The starting design is an 80-residue minibinder that lays a helix and the edge of a sheet against a DUF5615 domain-containing protein from Thauera phenylacetica.

Target sequence: MKLLLDQNISRRLLGDLEAGFPGASHVQLLGRESATDLELWQLATEQGFAIVTKDVDFLEIQLLRGYPPKIVWLNCGNVSNAELRTRLLANVDAILEALADGDTGVVEID

Starting binder: GSEPSAEEEEAIVYKEDYEEARKAYLEFIRLIREYRKKNGGPKGKKRKFRRFTIVLIIDGKEKRVSMLFNIPVDAEEEQQ

Predicted starting complex, target first:
Amino acid sequence: MKLLLDQNISRRLLGDLEAGFPGASHVQLLGRESATDLELWQLATEQGFAIVTKDVDFLEIQLLRGYPPKIVWLNCGNVSNAELRTRLLANVDAILEALADGDTGVVEID
Amino acid sequence: GSEPSAEEEEAIVYKEDYEEARKAYLEFIRLIREYRKKNGGPKGKKRKFRRFTIVLIIDGKEKRVSMLFNIPVDAEEEQQ
């Protein structure tokens, strides 16, 4: 499962995430920086991404539509990019395990 | 008891009612945040992943959606 960072997450994190999350991408690299939440949902479904987002709206979409795509939900408030990197990298194994688990649709990172 | 057990009751069922399921999901998220504020933030207690599940039934079809979330616990961090 590869990660797709939404527009509200810095593209600069991709370099730091590659080792733990091979194939990670960003909506800007896919030309979708202006995509609606539903368009991004469809893209992630079609291309095998889990969505990394701060936005609870993706959780609401998943409630209605199910998964895939799975969601890595960043519920950590307004933190710096360095803090986001630290939290994501501290939880690589938990995120990968949740993304592989058939019963889990969302992994929340606090 | 007679109270629903925590393990069995993490699944909350909604029939034909996306809006109530949505409200419950958002309220659960709010409660996690309040729980964390009261229970010592990042380093005050051990953290454990827990699962929260909603079952939504639309047109007789069942969807199960579950979230793995991380909270501080003290009652039985590795308890049986």

The binder's third strand pairs with the backbone of target Gly105, Val106 and Glu108. Its helix covers target Leu59, Leu63 and Trp73, while its arginines meet target Glu60, Asp101, Glu108 and Asp110. Every structure and outcome here is computed, with nothing measured. Below, residues belong to the binder unless assigned to the target.

With Ile29Lys + Arg36Tyr, does the binder become less sticky? Yes, it is predicted to be far less sticky. In the starting helix, Ile29 rests on target Trp73 and Arg36 forms salt bridges with target Glu108 and Asp110. The variant cannot be placed reliably, so the loss of these interactions is only a likely explanation.

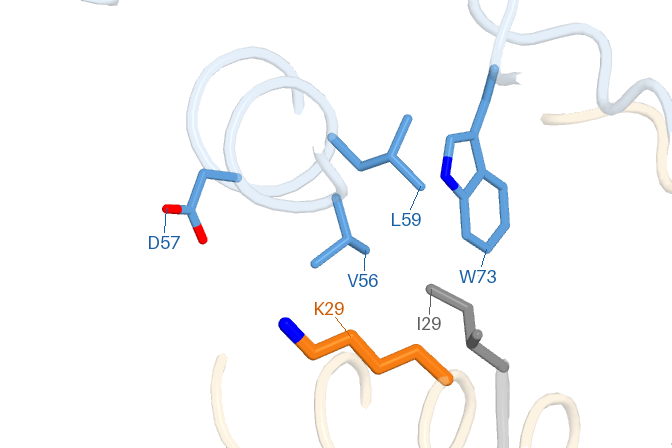
Ile29Lys is shown with target Val56, Asp57, Leu59 and Trp73, with the old side chain gray, the new one orange and the target blue. In every panel, a dashed line is a polar contact in that particular model; only those that persist from model to model count as bonds in the text.

Would Val65Asp + Met67Ile be worth keeping? No, predicted binding declines. On the third strand, Val65 originally touches target Leu63, and Met67 touches target Trp73, Val106 and Glu108. No dependable arrangement emerges for the variant, but a charged aspartate probably suits this greasy surface poorly.

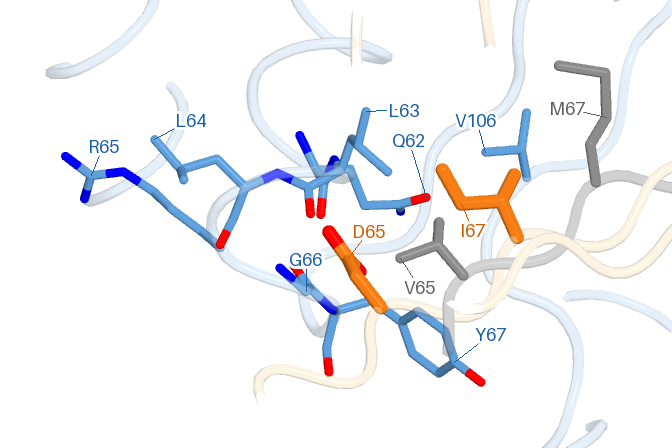
Val65Asp + Met67Ile is laid onto the earlier pose, near target Leu63, Tyr67 and Val106.

Does Tyr25Ser + Leu68Phe leave affinity intact? No, computed affinity drops. Helix residue Tyr25 covers target Leu59 and Leu63, whereas serine only grazes the latter. Phe68 keeps the strand pairing and adds contacts with target Glu97, Ala98 and Val107, which may not make up for the missing tyrosine ring.

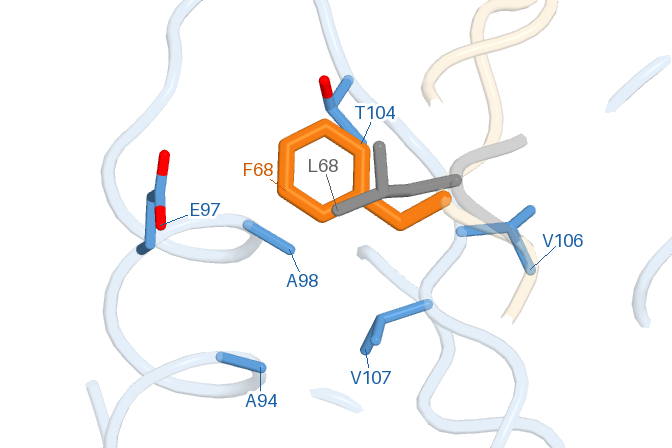
Leu68Phe is shown with target Glu97, Ala98, Thr104 and Val107.

Suppose Ala21Val + Arg33Lys were swapped in: would that be an upgrade? No, the prediction is more of a wash. On the helix, Val21 settles against target Leu63, which alanine hardly reaches, while Lys33 loses arginine's hydrogen bond to target Asn75. The changes may offset each other, or both may matter little.

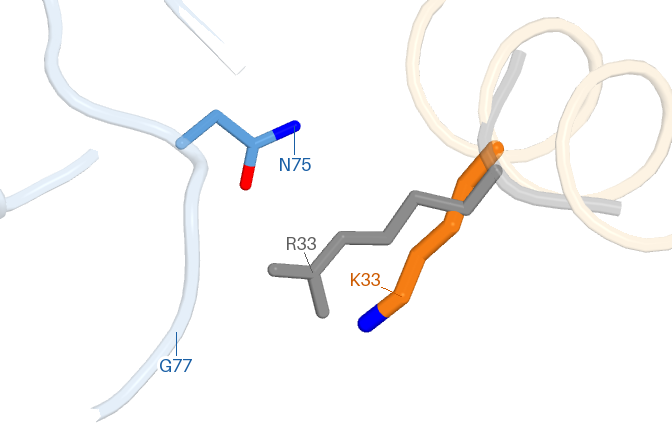
Arg33Lys is shown with target Asn75 and Gly77.

Is binding impaired by Leu26Ile + Phe49Leu? No, it is predicted to be roughly preserved. Helix position 26 gives up target Val56 but stays on target Glu60, and position 49 on the second strand loosens its contact with target Ala94. Both sites seem to tolerate these hydrophobic substitutes.

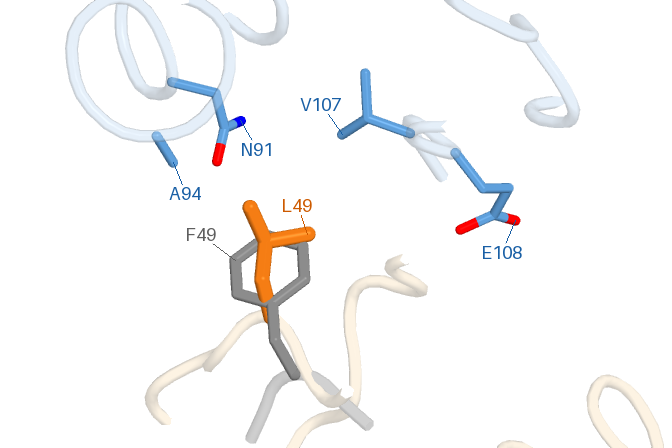
Phe49Leu is shown with target Asn91, Ala94, Val107 and Glu108.

Does Ala21Tyr + Arg64Tyr make the binder less sticky? Yes, less sticky in the model. Ala21 on the helix and Arg64 on the third strand originally just brush target Leu63 and Tyr67, respectively. The variant's placement is uncertain, so contacts cannot explain the decline.

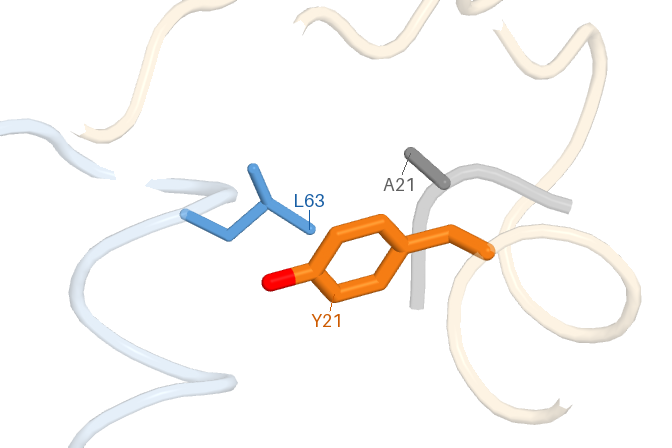
Ala21Tyr is shown with target Leu63.

If Tyr18Lys + Arg51Lys were adopted, would it be worth keeping? Yes, predicted binding improves greatly, and this variant replaces the starting design as the incumbent. On the helix, Lys18 stays against target Leu64 but gives up tyrosine's contact with target Leu63 and hydrogen bond to the target Glu60 backbone. On the second strand, Lys51 keeps the salt bridge to target Asp101 and loses a hydrogen bond to target Thr104. Elsewhere, Ser66 gains a backbone hydrogen bond to target Tyr67, and Phe69 replaces Met67 against target Trp73. The interface may settle better overall, though these mixed changes do not clearly explain so large a gain.

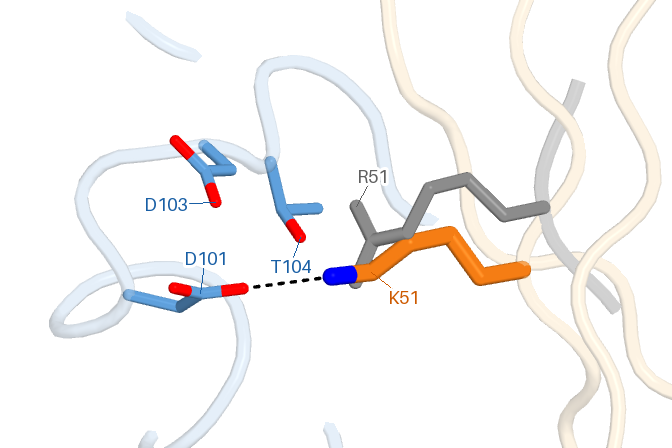
Arg51Lys is shown with target Asp101, Asp103 and Thr104.

Does Arg22Trp + Arg36Phe leave the incumbent's affinity intact? No, modelled affinity falls. Trp22 spreads over target Val56, Leu59 and Glu60 but loses the salt bridge to that glutamate, and Phe36 finds no stable partner. Although Arg33 takes over the bridges to target Glu108 and Asp110, removing positive charge from the helix probably hurts against this acidic surface.

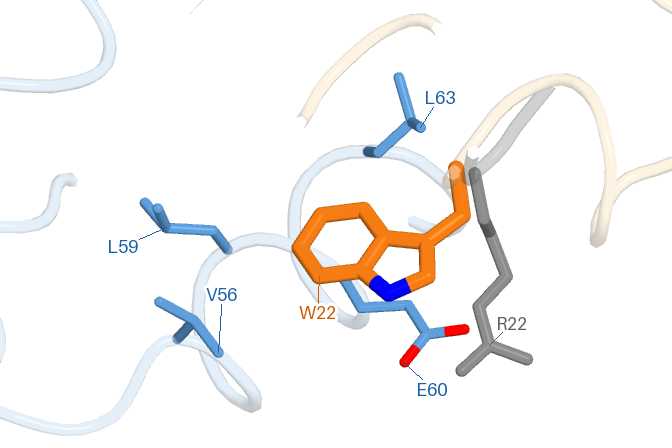
Arg22Trp is shown with target Val56, Leu59, Glu60 and Leu63.

Would swapping in Ser2Lys + Lys51Ala be an upgrade? No, it is a large predicted downgrade. Loop position 2 makes no lasting target contact either way, while Ala51 forfeits the salt bridge to target Asp101. That loss is the likelier cause, though the Ser66 bond to target Tyr67 also disappears.

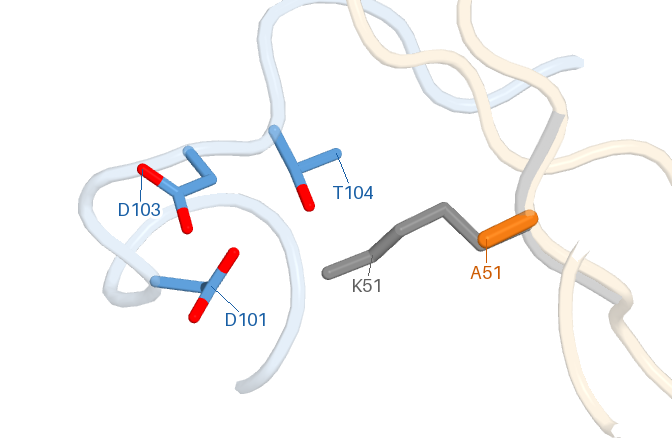
Lys51Ala is shown with target Asp101, Asp103 and Thr104.

Is binding impaired by Arg22Asn + Arg33Gln? No, computed binding is about the same. Asn22 replaces the salt bridge to target Glu60 with a hydrogen bond and close contact, while Gln33 only skims target Asn75, where arginine rested. Neither helix position appears to require a charge.

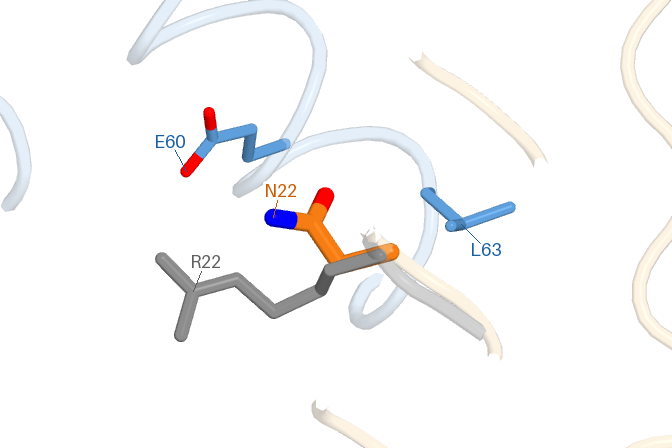
Arg22Asn is shown with target Glu60 and Leu63.

With Tyr25Leu + Ser66Gly, does the binder become less sticky? Yes, it is expected to be less sticky. Leu25 still touches target Leu59 and Leu63, and Gly66 still pairs with the target strand, exchanging a bond to target Tyr67 for one to target Asp103. Leucine may cover the patch less fully, or glycine may make the strand too flexible.

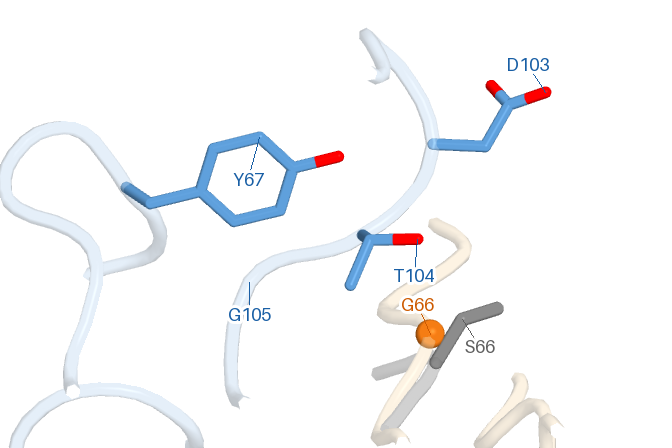
Ser66Gly is shown with target Tyr67, Asp103, Thr104 and Gly105.

Is Arg22Tyr + Arg36Glu worth keeping? No, binding declines in the prediction. Tyr22 lies against target Glu60 without a salt bridge and hydrogen-bonds to the target Val56 backbone. Glu36 puts a negative charge beside target Glu108 and Asp110, plausibly turning attraction into repulsion.

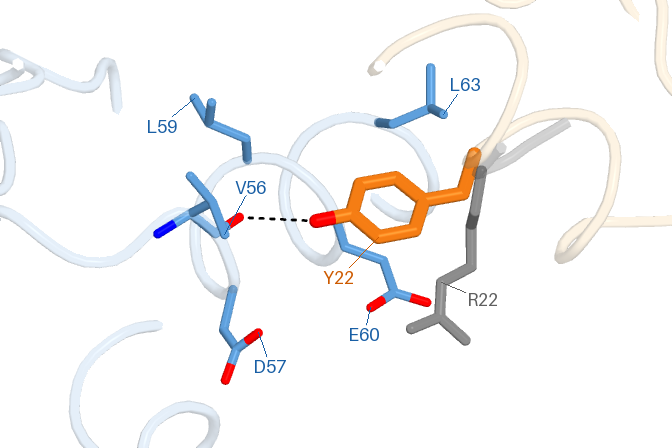
Arg22Tyr is shown with target Val56, Leu59 and Glu60.

Does affinity survive Ala21Phe + Leu56Met intact? No, predicted affinity drops sharply. Phe21 presses on target Leu63, which alanine merely grazes, while position 56 on the second strand largely withdraws from that leucine. Since valine is tolerated at 21, an aromatic ring may be too bulky there, but the methionine could also be responsible.

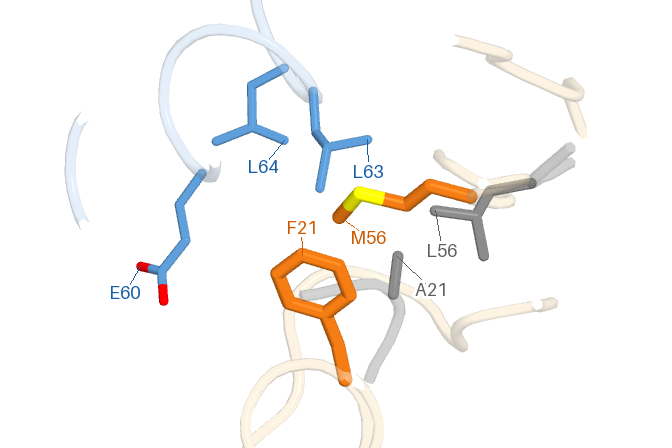
Ala21Phe + Leu56Met is shown with target Glu60, Leu63 and Leu64.

Suppose the binder carried Val65Thr + Met67Ile: would that be an upgrade? No, the model predicts a steep downgrade. Val65 sits against target Leu63 and Tyr67, whereas the more polar threonine makes only glancing contacts. Ile67 still meets target Val106. Both variants that change Val65 also carry Met67Ile, so the effects cannot be separated.

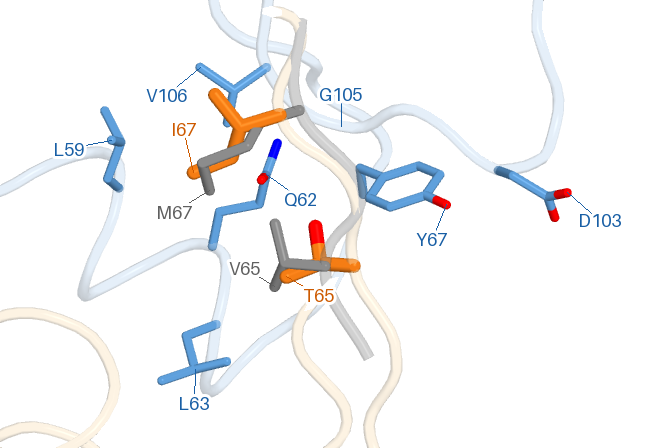
Val65Thr + Met67Ile is shown with target Leu63, Tyr67 and Val106.

Does Leu26Glu + Phe69Tyr impair binding? Yes, predicted binding is severely impaired. Where Leu26 leans on target Glu60, glutamate brings like charges together. On the third strand, Tyr69 keeps contact with target Glu108 but loses target Trp73. Repulsion and lost aromatic packing may both contribute.

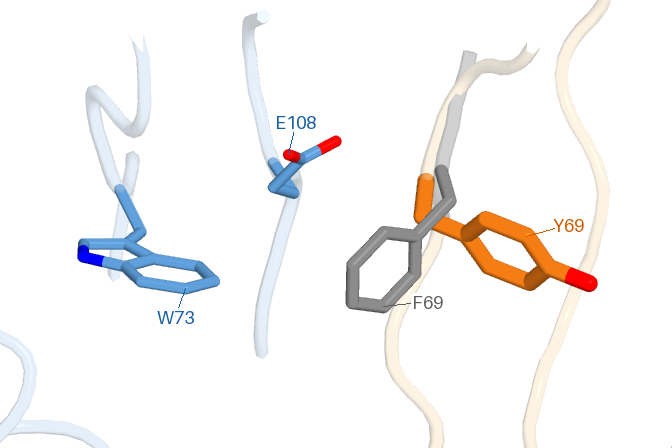
Phe69Tyr is shown with target Trp73 and Glu108.

Is the binder less sticky with Lys15Ile + Tyr25Leu? Yes, it is computed to be less sticky. Position 15 on the first strand has no steady hold on the target before or after, and Leu25 retains target Leu59 and Leu63 while adding target Glu60. These contacts do not explain the decline, but it fits a preference for tyrosine's broad ring at 25.

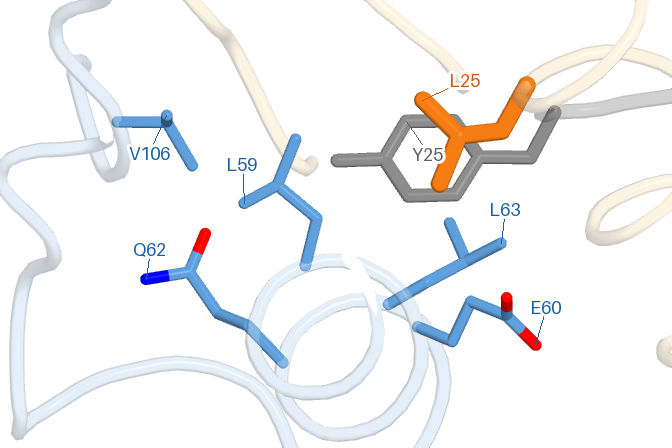
Tyr25Leu is shown with target Leu59, Glu60 and Leu63.

If Arg47Tyr + Lys63Leu were adopted, would it be worth keeping? Yes, predicted binding improves, and this variant becomes the incumbent. Tyr47 on the second strand gives up a salt bridge to target Asp110, which Arg36 still holds. On the third strand, binder Leu63 trades lysine's hydrogen bond to the target Leu64 backbone for contact with the target's own Leu63. The added hydrophobic packing plausibly outweighs the lost polar contacts.

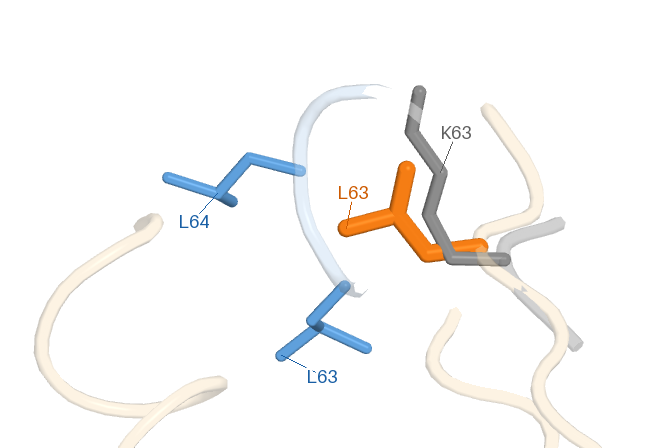
Binder swap Lys63Leu is shown with target Leu63 and Leu64.

The best design overall carries Tyr18Lys + Arg47Tyr + Arg51Lys + Lys63Leu. It is predicted to bind far better than the start, with a confidently modelled interface.

Final binder: GSEPSAEEEEAIVYKEDKEEARKAYLEFIRLIREYRKKNGGPKGKKYKFRKFTIVLIIDGKELRVSMLFNIPVDAEEEQQ

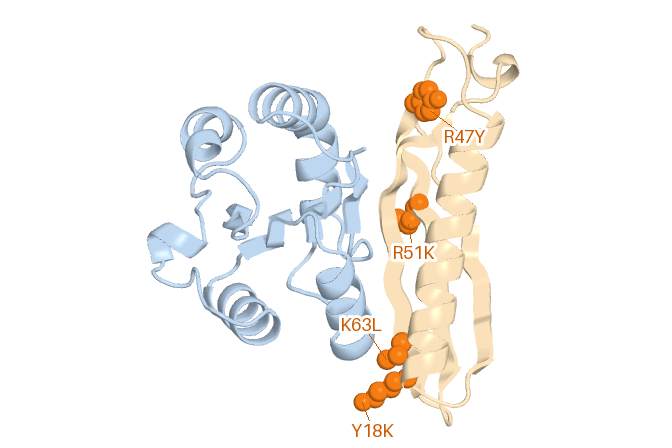
The final complex shows the target in pale blue and the binder in pale orange, with side chains that differ from the start as orange spheres.

Against this target, the predictions favor a paired strand flanked by hydrophobic packing and well-placed positive charges. Ser66 and Leu68 supply the backbone pairing. Aromatic Tyr25 and aliphatic Leu56, Leu63 and Val65 surround target Leu63, with Lys18 against target Leu64. Ile29 and Phe69 cover target Trp73, and Met67 meets target Val106. Positive charge appears most useful at 36, facing target Glu108 and Asp110, and at 51, facing target Asp101, whereas positions 22, 33 and 47 can do without it.

Because the swaps come in pairs, advice on any single position remains an inference. With that caution, the predictions disfavor acidic side chains at 26 or 36, aromatic bulk at 21, smaller residues at 25, alanine at 51, and a polar residue at 65 combined with isoleucine at 67.